The target was a HutD family protein from Allobranchiibius.

Target sequence: MTAAEGGAARILRFEDLQVSPWANGLGETRELAAYRTTDGALVWRLSIATIAAASDFSALSGVDRRLMNLGDGPLSLVVGDDPVTVPRHEVVSFRGEDAVRALHANGYDLNVMTGRGRATSSLGTVRIQGSAVLAGTAPALLAVVALDGSPVVTVGDGVAALLPLDCLLATPGRDIAVDGDSTVAVVRIAPT

Starting binder: MSRREMVERIRELLREADELAGDDPERRRKVEDFRRKFARPDPDLGQIIINLAWLVAQLELQQR

Computed backbone of the complex, before any changes:
Amino acid sequence: MTAAEGGAARILRFEDLQVSPWANGLGETRELAAYRTTDGALVWRLSIATIAAASDFSALSGVDRRLMNLGDGPLSLVVGDDPVTVPRHEVVSFRGEDAVRALHANGYDLNVMTGRGRATSSLGTVRIQGSAVLAGTAPALLAVVALDGSPVVTVGDGVAALLPLDCLLATPGRDIAVDGDSTVAVVRIAPT
Amino acid sequence: MSRREMVERIRELLREADELAGDDPERRRKVEDFRRKFARPDPDLGQIIINLAWLVAQLELQQR
């Protein structure tokens, strides 16, 4: 609820995200949040995508990518010339210039893109037993995406329950408290 | 946070960003771009807060 949302965080609900089909028709993307320069260059982007069939990823010059597999089984990719298997909730990192092919349809994947020289990121999975505080350290922005369980997240006075694939995005320097047995994706994005 | 409170937060962030930008034309253009976004009909206040706070953090880092 926006009334409980402080100026320190934004709740992004998966069911409310706009769906953007890929140009090739072989997938779709839901953008959680993004920041671009005035002339349109990417600074960072957080999104959830689906792969509807074996397909090539679009090349994105000047971008670094991290992809977490959210599907039920392993995701098979070819990155450059290298076959890569990405187990559920694990991450592969590659450059936007790399030739990347998905070898089969997959469920969701979580994507963090940063403009090279403008921002860097980390992406990983944290298993929460009971509760935890994910420390915010300026200048990095911190985000949490619910994967398994029903975590309750707190930033300042704002409290929200996250359904699967909902995201809490905190402004730089803010801690996120996570309550409830769960697995979450943790994203940090820092300026360079 | 109410809409009024979000508006006040954006104004605070814009003030901070202006101070940090100083006379640098590129930094000032970035702040002005957020002013234009904020002035649109029905602006996305949540997105503006996040991205503007990130810009302020970047500008603070550059001053140090």

Every structure here was predicted, and each effect rests on a computed assessment of the interface, not on a measurement.

The first round introduced p.Gln47Lys into the binder's third helix, where the glutamine hydrogen-bonded to the backbone of target Ala34. Binding after this substitution was predicted to be far weaker, and the starting design remained the running best. The variant could not be placed reliably, but a positive charge may have been unwelcome near target Arg10.

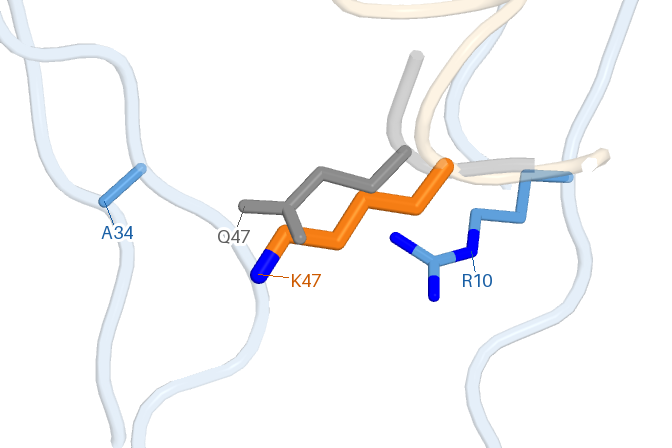
p.Gln47Lys overlaid on the earlier pose near target Arg10 and Ala34, with the old side chain gray, the new one orange and target residues blue. Only one of the repeated predictions is pictured each time, with dashes for its possible hydrogen bonds; a bond that most other predictions lack is treated as absent in the text.

Round two combined p.Phe34Tyr and p.Ala57Leu. In the second helix, Phe34 lay against target Tyr35; in the third, Ala57 met target Pro139 and Pro172. The variant's predicted affinity was far below that of the running best, and it was dropped. No dependable binding geometry emerged. Leucine may have crowded the prolines, although the tyrosine could also have been responsible.

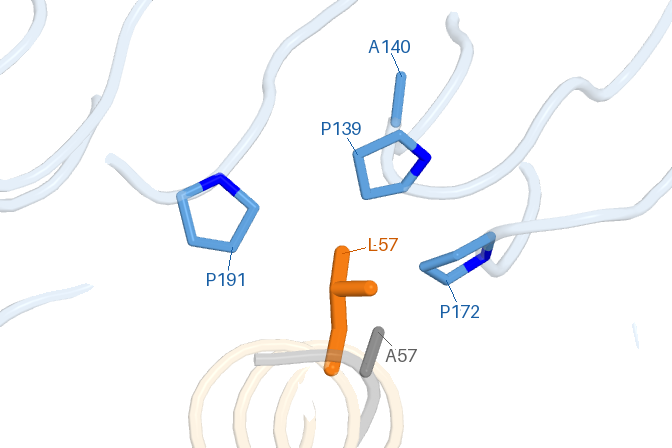
p.Ala57Leu with target Pro139, Ala140, Pro172 and Pro191.

Round three paired p.Gly46Tyr with p.Gln47Phe in the third helix, where Gly46 grazed target Arg10 and Gln47 bonded to the backbone of target Ala34. With both substitutions, the complex was expected to form far less readily, and neither was kept. The arrangement remained uncertain; neighboring aromatic rings perhaps needed more room than this site offered.

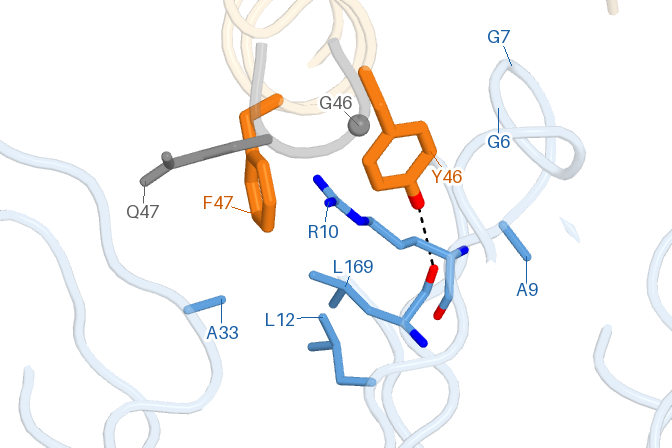
p.Gly46Tyr and p.Gln47Phe with target Ala9, Arg10, Leu12, Ala33 and Leu169.

In round four, p.Phe34Trp enlarged the ring resting on target Tyr35, and p.Gln58Pro replaced a third-helix residue touching target Pro191. Predicted binding was far weaker, so both were discarded. There was no trustworthy model to inspect. Proline lacks the backbone NH that sustains a helix, making it a plausible cause, though it was not tested alone.

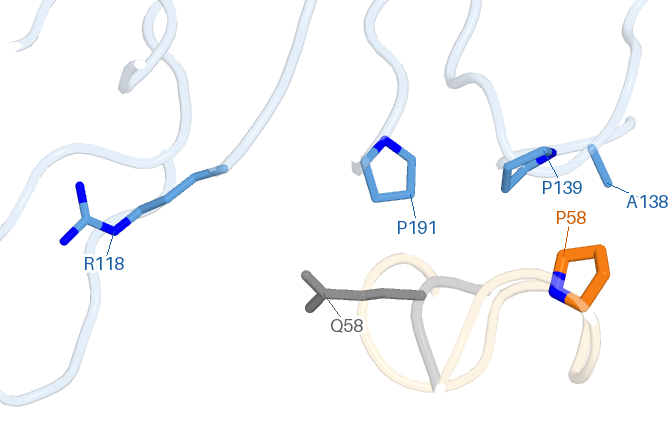
p.Gln58Pro overlaid on the earlier pose near target Pro139 and Pro191.

Round five tried p.Asn51Met. This third-helix asparagine hydrogen-bonded to the backbone of target Ala34 and leaned on target Tyr35. Computed affinity fell far below the running best, which stood. Methionine merely rested against Ala34, while binder Ile50 left target Arg10 and Trp44 and met Ala9. The short amide had probably held the helix in register through a bond that methionine could not reproduce.

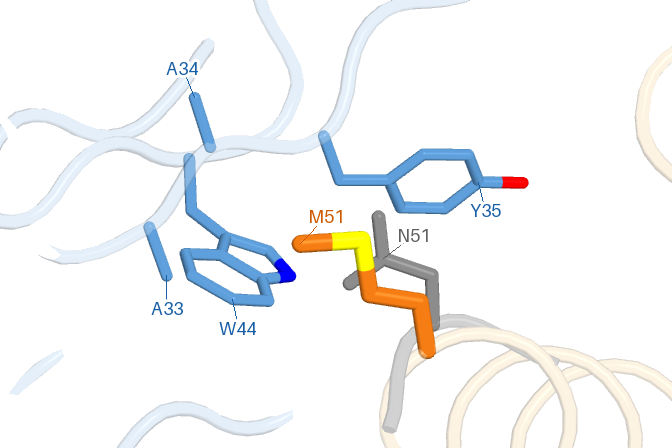
p.Asn51Met with target Ala33, Ala34, Tyr35 and Trp44.

Round six joined p.Asp44Glu to p.Gly46Trp. Asp44, in the loop before the third helix, formed a salt bridge with target Arg10, which Gly46 only brushed. The complex was predicted to form less readily, and the pair was set aside. Tryptophan reached target Arg10, Leu12, Ala33 and Leu169, and binder Ile50 and Leu61 picked up target Leu141 and Pro139, respectively. However, the salt bridge vanished and Ile50 lost target Arg10 and Trp44. The added packing apparently did not repay these losses.

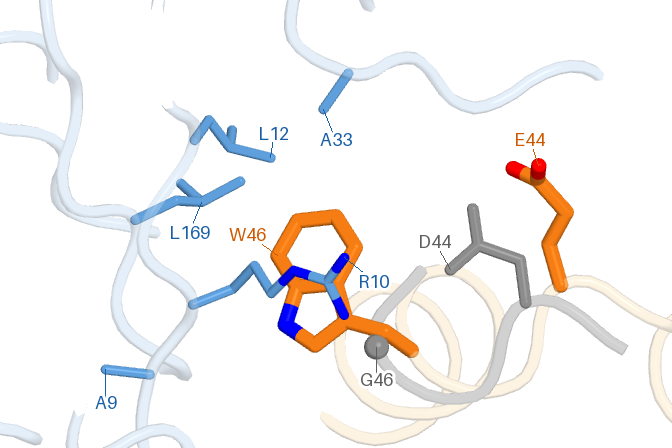
p.Asp44Glu and p.Gly46Trp with target Arg10, Leu12, Ala33 and Leu169.

Round seven made p.Ala57Asn, at the methyl group facing target Pro139 and Pro172. Binding was modelled as weaker, and alanine stayed. Asparagine retained both neighbors and hydrogen-bonded to the Pro139 backbone, which residue binder Leu61 now also touched. The contacts alone did not explain the decline, but a snug, nonpolar site favoring alanine would fit both this result and the earlier leucine variant.

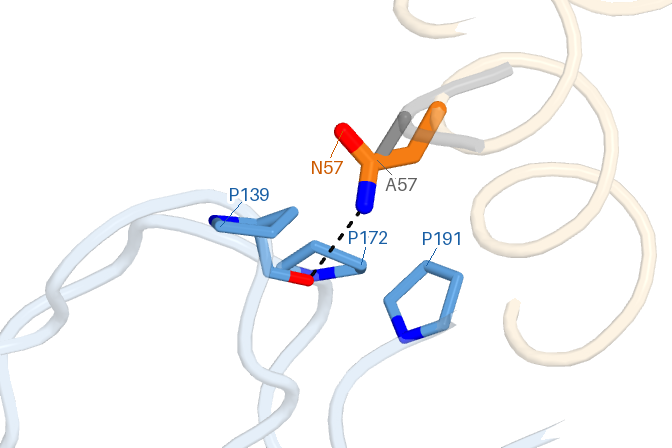
p.Ala57Asn with target Pro139, Pro172 and Pro191.

Round eight brought together p.Gln58Ser and p.Gln63Asn, late in the third helix. Gln58 touched target Pro191, whereas Gln63 had no lasting partner. Predicted affinity was higher, and this variant became the running best. Serine still met Pro191 and asparagine remained unengaged, so the contacts offered no explanation, and neither substitution could be credited alone.

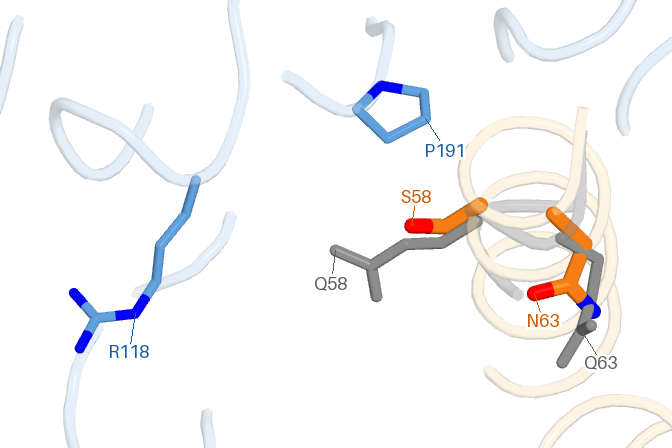
p.Gln58Ser and p.Gln63Asn with target Arg118 and Pro191.

Round nine tested p.Gln47Trp, at a residue that now only skimmed target Arg10 and Ala34. The complex was expected to form far less readily, and the substitution was dropped. Tryptophan bonded to the Ala34 backbone and lay against target Tyr35, but binder Asn51 lost its own bond to Ala34, and binder Ile50 exchanged target Trp44 for Ala9. Together with the lysine and phenylalanine variants, this suggested that long or bulky replacements here disturbed the seating of the helix.

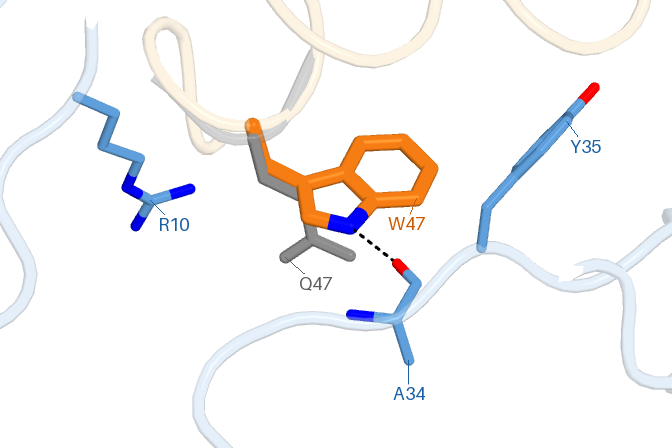
p.Gln47Trp with target Arg10, Ala34 and Tyr35.

Round ten combined p.Met6Tyr and p.Trp54Val. Met6, in the first helix, touched target Gly6. Trp54, in the third, nestled among target Tyr35, Val43, Trp44, Ala119, Leu141, Ile189, Ala190 and Pro191, and hydrogen-bonded to the Ile189 backbone. Predicted binding was far weaker, and neither substitution survived. The model found no convincing placement. Valine probably left this hydrophobic pocket underfilled, though the tyrosine's share was unknown.

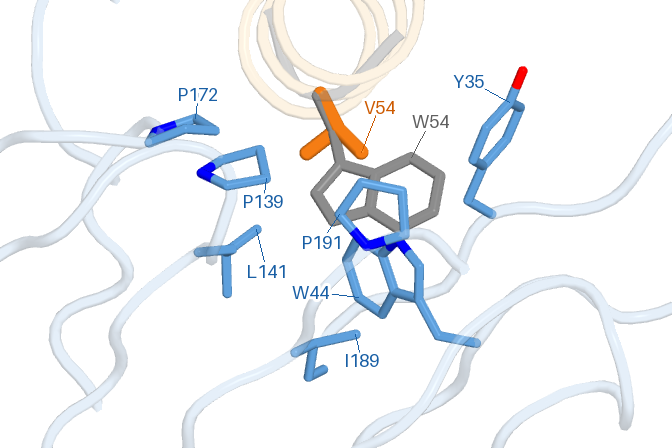
p.Trp54Val overlaid on the earlier pose near target Tyr35, Trp44, Leu141, Ile189 and Pro191.

Round eleven introduced p.Arg9Ile in the first helix, where arginine made glancing contact with target Gly7. Computed affinity was similar to that of the running best, which was retained. Isoleucine touched Gly7 just as lightly, and binder Gln47 gained a hydrogen bond to target Arg10. The charge at position 9 seemed to matter little.

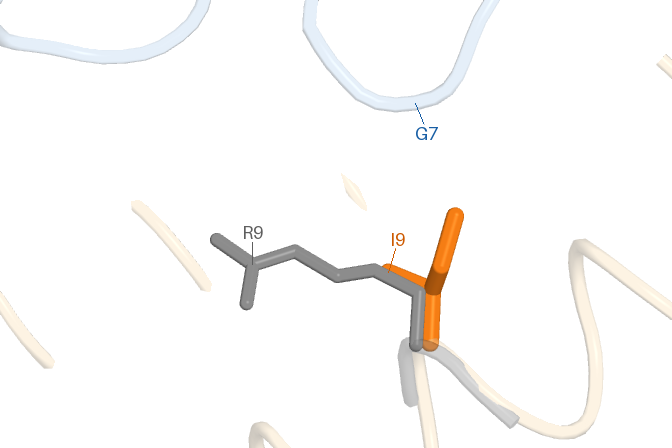
p.Arg9Ile with target Gly7.

Round twelve made p.Asp33His and p.Lys37Gln in the second helix. Asp33 rested on target Thr38, while Lys37 had no persistent contact. The complex was predicted to form about as readily as before, and the pair was not carried forward. Histidine kept the Thr38 contact and glutamine found no partner, suggesting a tolerant edge of the interface.

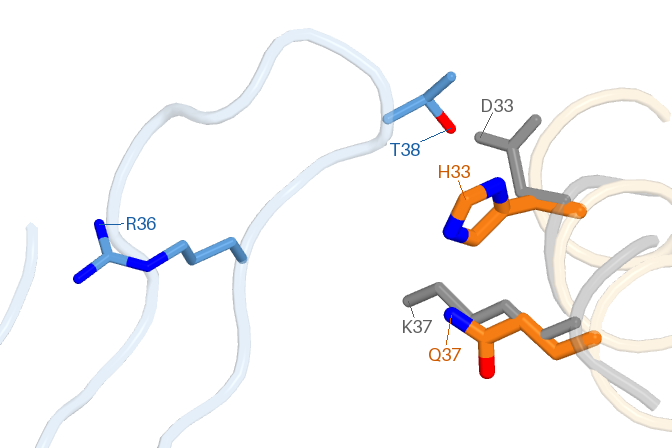
p.Asp33His and p.Lys37Gln with target Arg36 and Thr38.

Round thirteen applied p.Ala53Leu to a third-helix residue lying against target Thr171. Binding was predicted to be far weaker, and alanine was retained. No reliable complex emerged. The helix probably approached the target too closely here to accommodate a branched side chain.

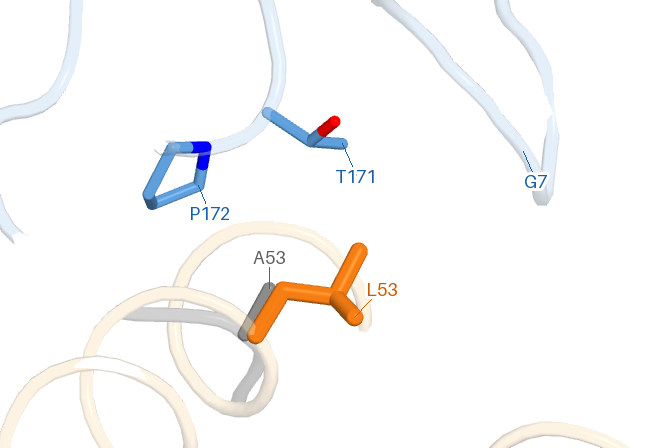
p.Ala53Leu with target Gly7, Thr171 and Pro172.

Round fourteen tried p.Trp54Phe, at the ring that filled the target's hydrophobic pocket and bonded to its Ile189 backbone. Predicted affinity rose, making this the new running best. Phenylalanine gave up that bond and the contact with target Ala119 but kept the other pocket contacts. Set beside the valine variant, this suggested that the pocket needed substantial nonpolar bulk, with a phenyl ring fitting more comfortably than an indole.

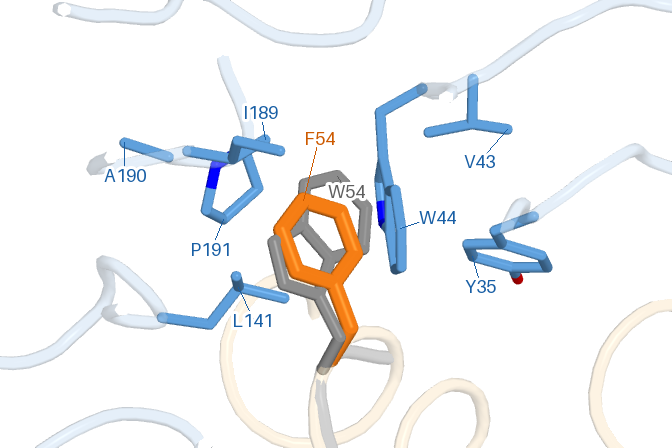
p.Trp54Phe with target Tyr35, Val43, Trp44, Leu141, Ile189, Ala190 and Pro191.

Round fifteen made p.Arg64Ala at the binder's C-terminus, which had no settled contact with the target. The complex was expected to form about equally readily, so the running best stood. Alanine was likewise unengaged, as would be expected outside the interface.

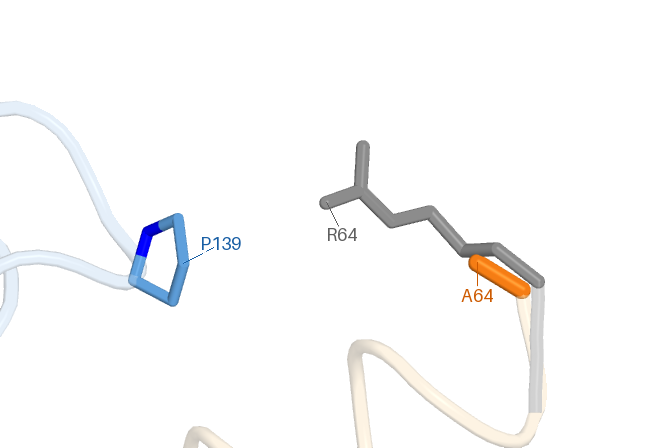
p.Arg64Ala with target Pro139.

Round sixteen tested p.Lys37Met, where the second-helix lysine now brushed target Arg36. Binding was predicted to be stronger, and the substitution was kept. Methionine only grazed target Thr38, too little to explain the gain. Removing a positive charge near Arg36 might have helped, but the uncharged glutamine had brought no benefit alongside p.Asp33His, so the cause remained uncertain.

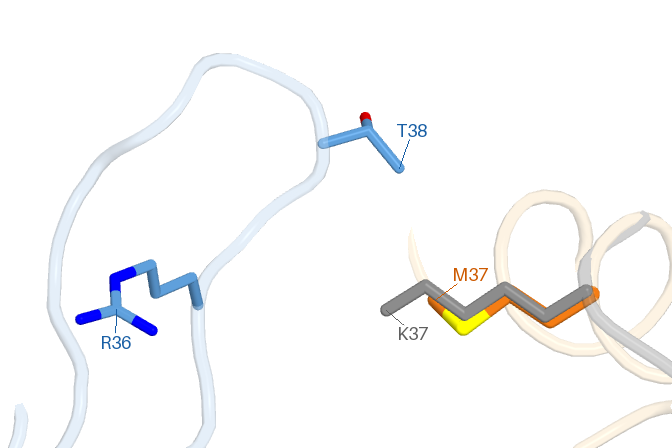
p.Lys37Met with target Arg36 and Thr38.

The best design overall carried p.Lys37Met, p.Trp54Phe, p.Gln58Ser and p.Gln63Asn. Its interface was modelled with confidence, and it was predicted to bind far more strongly than the starting design.

Final binder: MSRREMVERIRELLREADELAGDDPERRRKVEDFRRMFARPDPDLGQIIINLAFLVASLELQNR

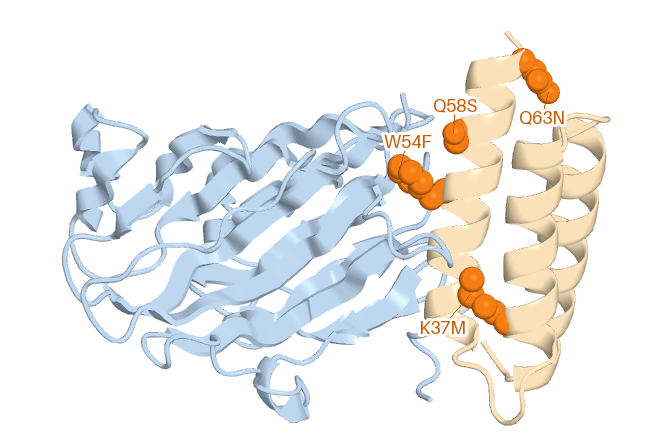
The whole final complex, with the target pale blue, the binder pale orange and side chains that differ from the start as orange spheres.

The predictions favored a binder whose third helix sat closely against the target. Position 54 called for an aromatic ring, preferably phenylalanine, in the pocket around target Tyr35, Val43, Trp44 and Leu141. Binder Ile50 supplied nonpolar packing against target Arg10, Trp44, Leu169 and Thr171, and Asn51 offered a short amide to the backbone of target Ala34. Alanine suited position 53, against target Thr171, and position 57, against target Pro139 and Pro172.

Around this core, the favored design kept Asp44 paired with target Arg10, Phe34 on target Tyr35, and Gly46 and Gln47 unchanged, although substitutions at 34, 44 and 46 were only tested in pairs. Methionine was preferred at 37, and serine at 58 together with asparagine at 63, while positions 9, 33 and 64 appeared tolerant. The predictions argued against added bulk at 46, 47, 53 and 57, a small residue at 54, proline within the third helix, and new contacts gained by displacing binder Ile50 or Asn51.